Our target was a bacterial PPC domain-containing protein, or possibly one domain of it: MIAVLPAFLLLAAANGAPAPAPAAPAAAVTAADLDYRKDGTGYLLVLHRGQPVVASLNAIIEKERIPGALISGIGAVEKAEVAYYDLNAKRYRTTVFEPSMEVLSLSGNLGTLDGKPIVHPHVVLGGPDFNAHGGHLREATVSLILEIFIIPTAEPITRELSKDFPELRTMKPLRPGS

The starting design was a minibinder of 71 residues: MSKKKKYNLQLTGTLNGITIKTSEDVYPSDTDEEIKQRIRDLAKFLNGGKPVSDEIVEKLFEAFIKERDKQ

Co-folded model of the target and the binder:
């Protein structure tokens, strides 16, 4: 009889739980170190191997004072941390995809809450099995290259706390006199 | 809930040959059965969508409690 070892490794950590929080920079990302330029009203950004995705977006958004935008990109990342909100449990499930994965879609928007930028990105990742995996992107490391367009909106995007899901920041279409 | 002590239940495994680490928050208010159900769901995900045995769930639960109690 061949003993099948469990493929599972259990870890537990107090106060280290992956919560839906702004991406904490592993190291401070400085926009001056990023490969990007303004092109008309938009921005072209190329992230290179080893660069953090969400932290780099935050650095550009802060440096350029982008009040609202669409974000779109393709490329490849590793250690992609992706979250799924379980409505029944009212908590996030987080999965880190360790190997390099194709970024079939990086899609999202940014807005502000109390004057602070918030990036809301989702991803679709392609693995060596050619299946799609994805969810809310918390962070990933560029494994090859990641090409991103940042397309500002004409008006700021304001976000607010969701009354139904207190951990969510919901986009609020802004109207004059609101 | 967000300000209270919480623990990270994390399983490492493969999904169709892809190495993944999947996790959920566990709170002190979660019952043993609630924790086991989360373990069952995570382990099923890592097992290609197929349930794992109750024996495996109990072993994972015991390992989780041991690690939690060290903290």

The site had two main parts. The binder's second strand lay alongside the target stretch from Arg91 to Glu98, pairing with it backbone to backbone. The binder's first strand and helices met the target's largely nonpolar N-terminal segment, from Phe8 to Asn15. All structures and binding effects here were model predictions, and experiments might show something different. Each mutant was compared with the baseline, the best design up to that point.

We began with E24I, after which the binder was predicted to bind far more tightly. Glu24, on the second strand, had formed a salt bridge with the target's Arg93, but it also sat near the target's Asp86, another negative charge. Isoleucine gave up the salt bridge and rested against both Arg91 and Arg93. Arginine has a long hydrocarbon stem, so covering those stems while removing a repulsion plausibly outweighed the lost ion pair, even though the binder's Asp41 now came near Asp86. This mutant became the baseline.

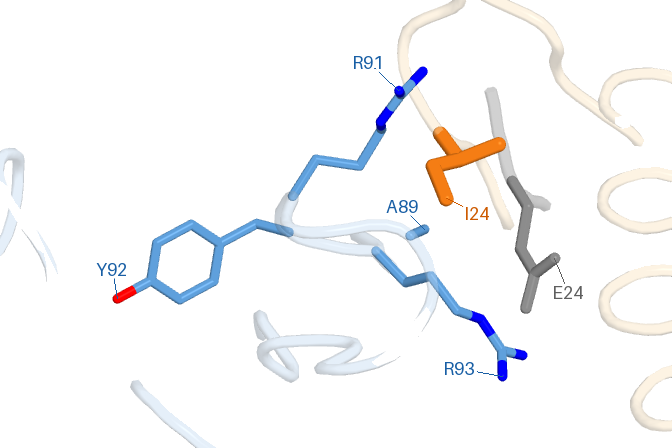
E24I beside the target's Arg91 and Arg93, with the old side chain in gray, the new one in orange and target residues in blue. The close-ups each come from a single predicted structure, whose polar contacts are dashed; the text follows the consensus of the predictions, so the two can differ.

Introduced into that baseline, I20P produced a loss in predicted binding. Ile20, also on the second strand, had nestled against the target's Thr95 and Phe97, whereas proline only grazed Thr95 and Val96. The binder's neighbouring Thr19 lost its backbone hydrogen bond to Glu98 as well. Proline's ring restricts the backbone, and it probably distorted the paired strand. We kept isoleucine.

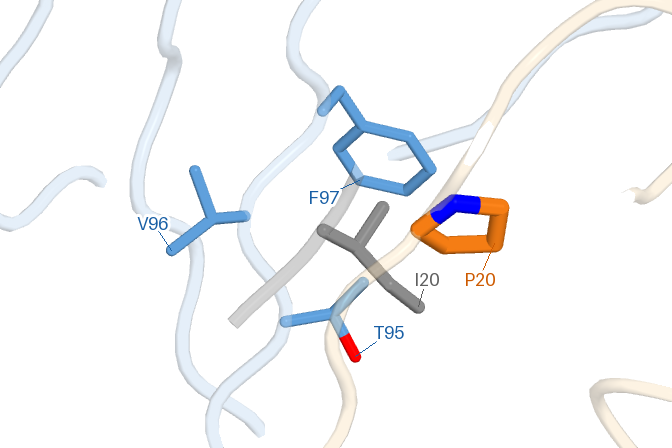
I20P with the target's Thr95, Val96 and Phe97.

The mutant with Q10S and R38F was predicted to bind the target better. On the first strand, Gln10 had held no lasting contact in the baseline, while serine hydrogen-bonded to the backbone of the target's Leu11. On the first helix, Arg38 had touched the target's Ala89 but placed a positive charge near Arg91. Phenylalanine lay against both without that repulsion. The binder moved somewhat, and its Lys21 lost a salt bridge to Glu98. Either replacement could have supplied the gain, and both were carried forward.

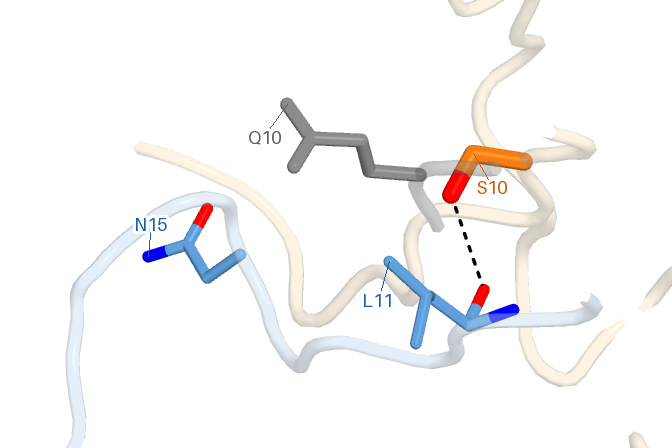
Q10S with the target's Leu11 and Asn15.

When L42M was introduced, the computed verdict for binding was essentially no change. Leu42, on the first helix, had only brushed the target's Arg93, and methionine made fuller contact. But the binder's Ile20 slipped off Thr95, and hydrogen bonds around the target's Thr94 rearranged. These changes may have cancelled out, and leucine stayed.

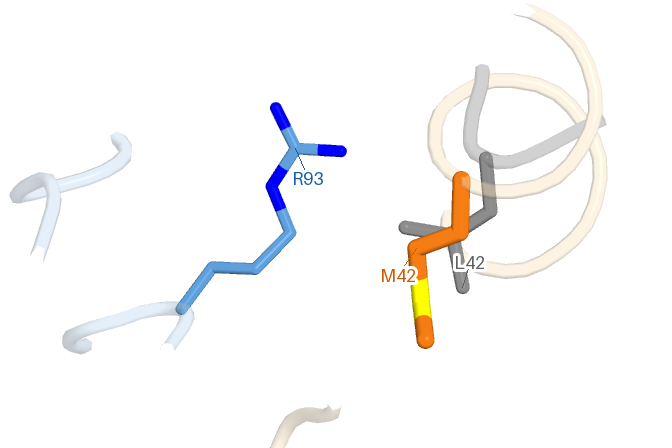
L42M next to the target's Arg93.

The predicted effect of T22I with F45R was that binding got much weaker. Both positions had met the target's Thr95: Thr22 from the second strand, with a hydrogen bond, and Phe45 from the first helix, with its ring. The mutant could not be placed reliably on the target, so there were no new contacts to read. Losing the hydroxyl could have hurt, as could bringing a positive charge near the target's Arg93. We kept neither replacement.

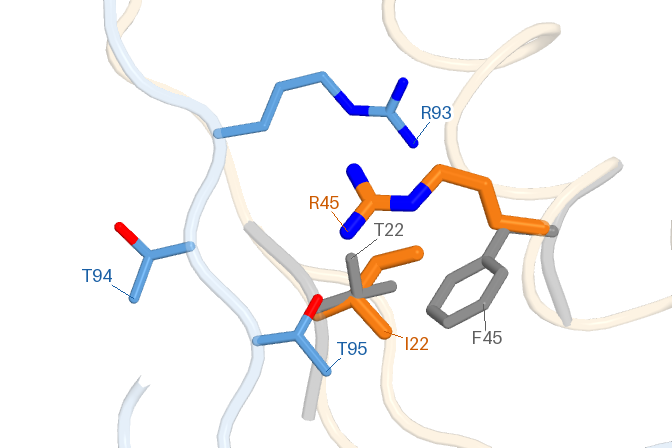
F45R and T22I, laid onto the earlier design's pose, with the target's Arg93, Thr94 and Thr95.

In terms of predicted binding, K5R with G13F made the binder far inferior to the baseline. Arg5, in the opening loop, reached the target's Pro18, where lysine had skimmed Ala14. Phe13, on the first strand, met the target's Phe8 and Leu11, where glycine had no regular partner. Yet the binder shifted, pulling its Ile18 off Met101 and Pro128 and its Ile20 off Thr95. The new contacts seemed to come at the expense of more valuable ones, and the pair was dropped.

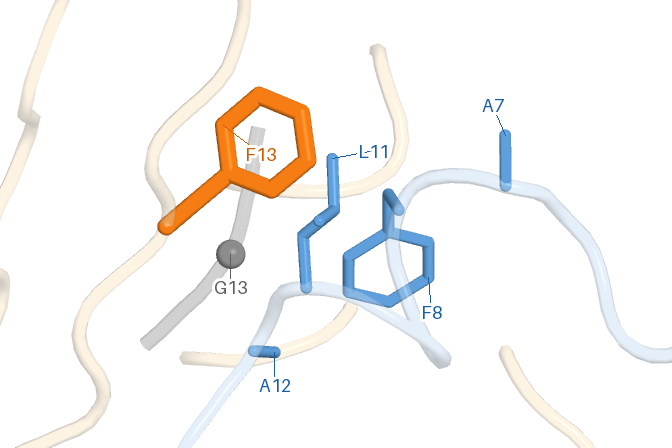
G13F among the target's Phe8, Leu11 and Ala12.

After I20T, the binder was expected to bind much as before. Threonine kept isoleucine's contacts with the target's Thr95 and Phe97, although the binder settled differently and its Ile18 left Met101. Both side chains branch at the beta carbon, which suits a strand, so shape may have mattered more here than being strictly nonpolar. The baseline stood.

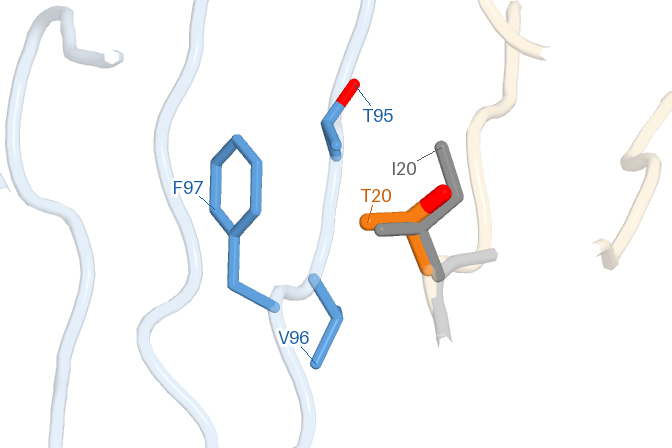
I20T with the target's Thr95, Val96 and Phe97.

Put into the baseline together, D30E and L60M produced a large loss in computed binding. Glu30, in a binder loop, preserved aspartate's salt bridge with the target's Arg91. Met60, on the second helix, pressed against the target's Leu5 and Phe8, where leucine had lightly touched Phe8 and Leu10. The complex rearranged, however, and the binder lost the contact of Phe38 with Arg91 and a hydrogen bond from Ser23 to the backbone of Thr94. Either longer side chain might have displaced it, and neither was retained.

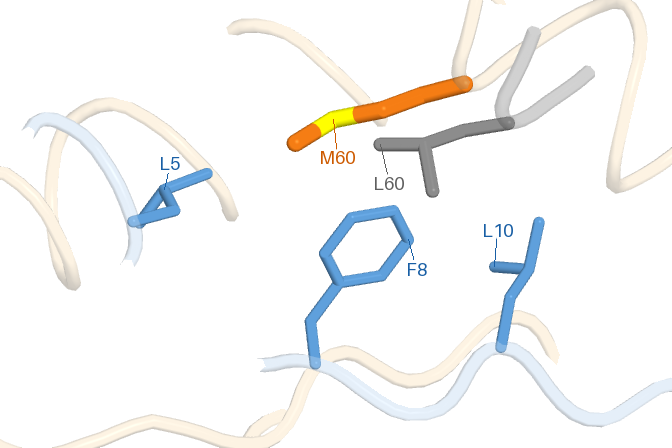
L60M with the target's Leu5, Phe8 and Leu10.

The K4R mutant bound about equally well in the prediction. Lys4, in the opening loop, had scarcely reached the target's Asn15, and arginine found no consistent partner. An unchanged charge at the fringe of the site presumably mattered little, and lysine remained.

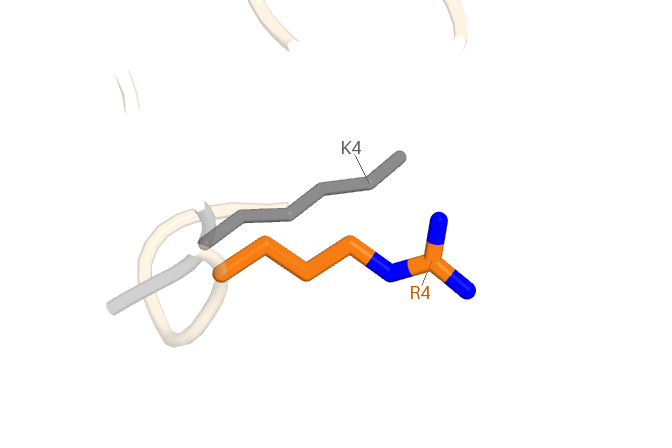
K4R, with no target residue close enough to be drawn.

With N8P and T14D, both on the first strand, the predicted verdict was improvement. Asn8 had made a backbone hydrogen bond with the target's Ala13, whereas proline leaned against Gly16. Thr14 had glanced off the target's Pro6, and aspartate had no settled contact. The binder repositioned, and its Ser23 lost the hydrogen bond to the backbone of Thr94. These contacts did not explain the gain, nor could we assign it to one replacement. Both entered the baseline.

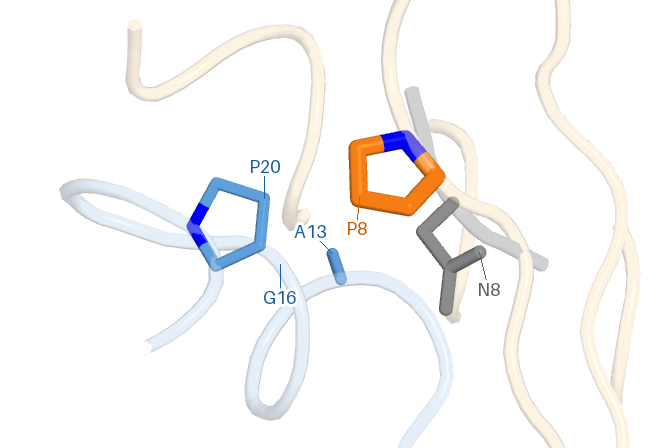
N8P with the target's Ala13, Gly16 and Pro20.

The expected effect of D30E with E67D was that binding got weaker. Glu30 again held the salt bridge to the target's Arg91. On the second helix, position 67 remained marginal, trading a faint contact with the target's Ala14 for faint ones with Asn15 and Gly16. The binder moved, easing the repulsion between its Asp41 and Asp86 but separating Phe38 from Arg91. That separation had now occurred in both mutants containing D30E, which cast suspicion on the longer acid without isolating it. We set the pair aside.

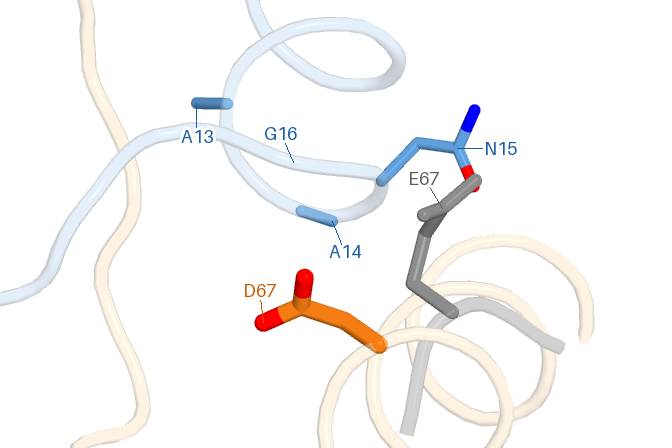
E67D near the target's Ala14, Asn15 and Gly16.

As for I20F, it left the binder far below the baseline in predicted binding. Phenylalanine still touched the target's Thr95 and Phe97, and the binder's Tyr7 and Pro8 even picked up Pro18, so the contacts alone did not account for the drop. Taken with the proline and threonine mutants, it suggested that position 20 needed a compact, beta-branched side chain. Isoleucine stayed.

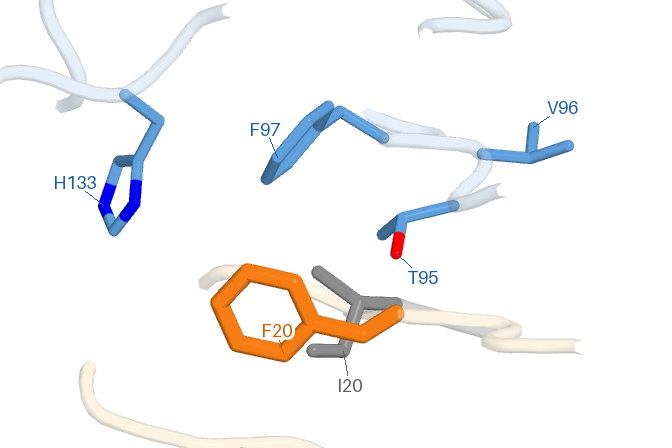
I20F with the target's Thr95, Phe97 and His133.

After D30H and F64W, the binder was predicted to bind far more loosely. Asp30 had paired with the target's Arg91, while Phe64, on the second helix, had only just reached Ala13. No trustworthy bound arrangement emerged for the mutant. Histidine removed the negative charge needed for the salt bridge, and tryptophan may have crowded the binder's own fold. We could not separate these possibilities, and discarded both replacements.

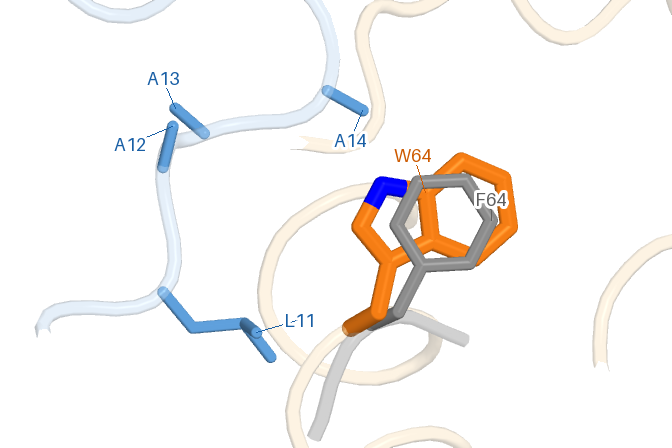
F64W near the target's Leu11, Ala12, Ala13 and Ala14.

Introduced into the baseline, T19H produced no net change in modelled binding. Despite some movement of the binder, histidine lay against the target's Glu98 and kept the backbone hydrogen bond to it, just as threonine had. This second-strand position probably contributed mainly through its backbone. Threonine was retained.

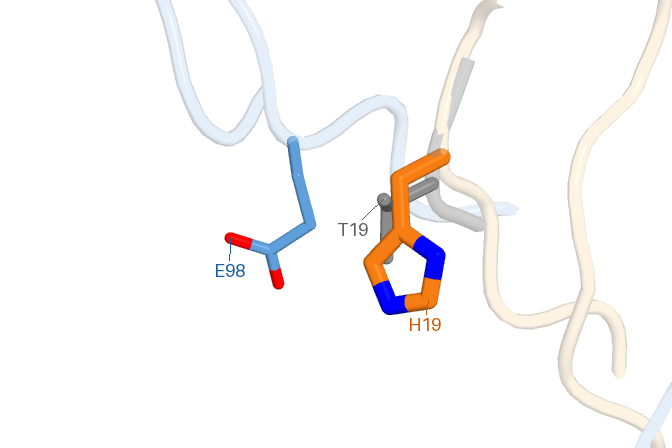
T19H beside the target's Glu98.

The mutant combining L9Q and F38L was predicted to bind much worse. Gln9, on the first strand, touched the target's Leu11, where leucine had lacked a steady partner. Leu38 kept phenylalanine's contact with Arg91 but no longer reached Ala89. As the binder shifted, its Phe45 came off Thr95, while its Leu15 and Ile18 gained the target's His133. The smaller residue at 38 may have loosened the helix against the target, or the polar one at 9 may have unsettled the fold. Neither went forward.

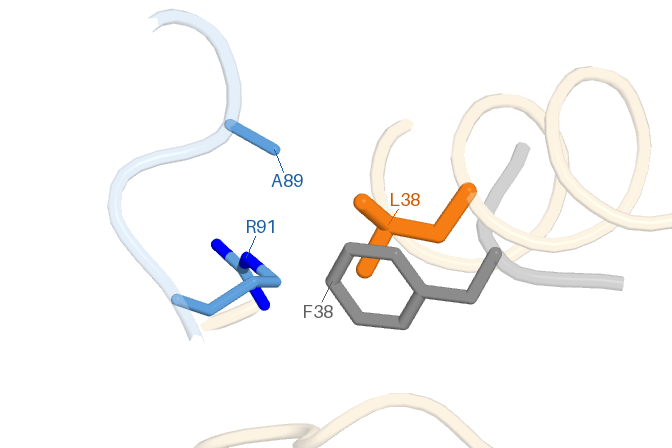
F38L with the target's Ala89 and Arg91.

When L15F was introduced, the computed verdict was impairment. Leu15, on the first strand, had made slight contact with the target's His133, and phenylalanine made none that persisted. So small a change hardly explained the loss, though the ring may have fitted poorly where the strands turned. We kept leucine.

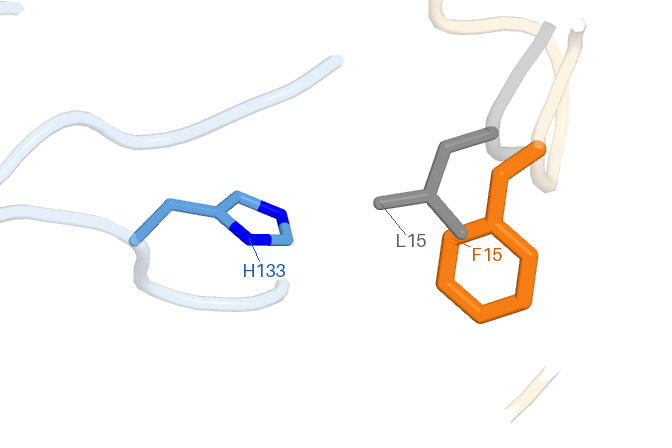
L15F near the target's His133.

The predicted effect of L9V with L60W was that binding got far weaker. Leu9 had no dependable target contact, and Leu60 had merely brushed the target's Phe8. The mutant's position on the target was too uncertain to interpret. With so little direct contact to lose, disrupted packing within the binder was a reasonable guess, and the pair was not adopted.

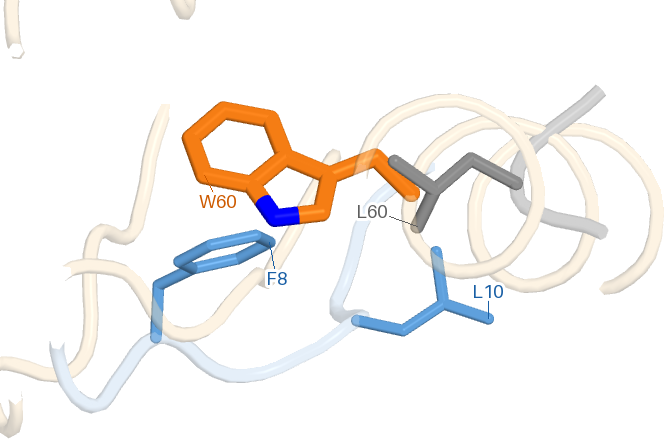
L60W, laid onto the earlier design's pose, with the target's Phe8 and Leu10.

The best design overall therefore carried N8P, Q10S, T14D, E24I and R38F. It was predicted to bind far better than the start, with a confidently modelled interface. Its sequence was: MSKKKKYPLSLTGDLNGITIKTSIDVYPSDTDEEIKQFIRDLAKFLNGGKPVSDEIVEKLFEAFIKERDKQ

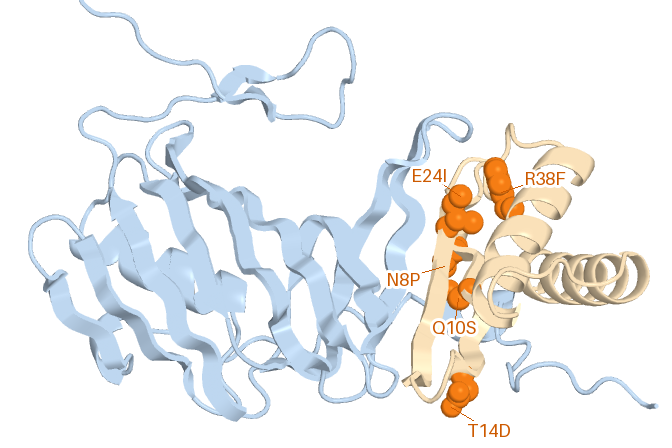
The whole final complex, with the target in pale blue, the binder in pale orange and the side chains that differ from the start as orange spheres.

So what did this target want from a binder? The predictions favored, above all, an intact partner strand, with the binder's Thr19, Lys21 and Ser23 pairing through their backbones with the target's Glu98, Val96 and Thr94. Along that strand, they favored nonpolar Ile18 against Pro99, Met101 and Pro128, a compact beta-branched residue at 20 against Thr95 and Phe97, and the hydrogen bond from Thr22 to Thr95, with the binder's Phe45 alongside.

Around the target's Arg91 and Arg93, they favored nonpolar cover for the arginine stems. The clearest evidence was isoleucine in place of an acid at binder position 24. Phe38 on Ala89 and Arg91, and the short acid Asp30 paired with Arg91, fitted the same picture, although neither position was tested alone.

The predictions argued against proline or phenylalanine at binder position 20 and phenylalanine at 15, and, less directly, against like charges near the target's Asp86 or Arg91. They also gave little reason to reach for the target's N-terminal segment with bulkier side chains: every mutant that enlarged binder position 13, 60 or 64 fell far behind, though always in company with a second replacement.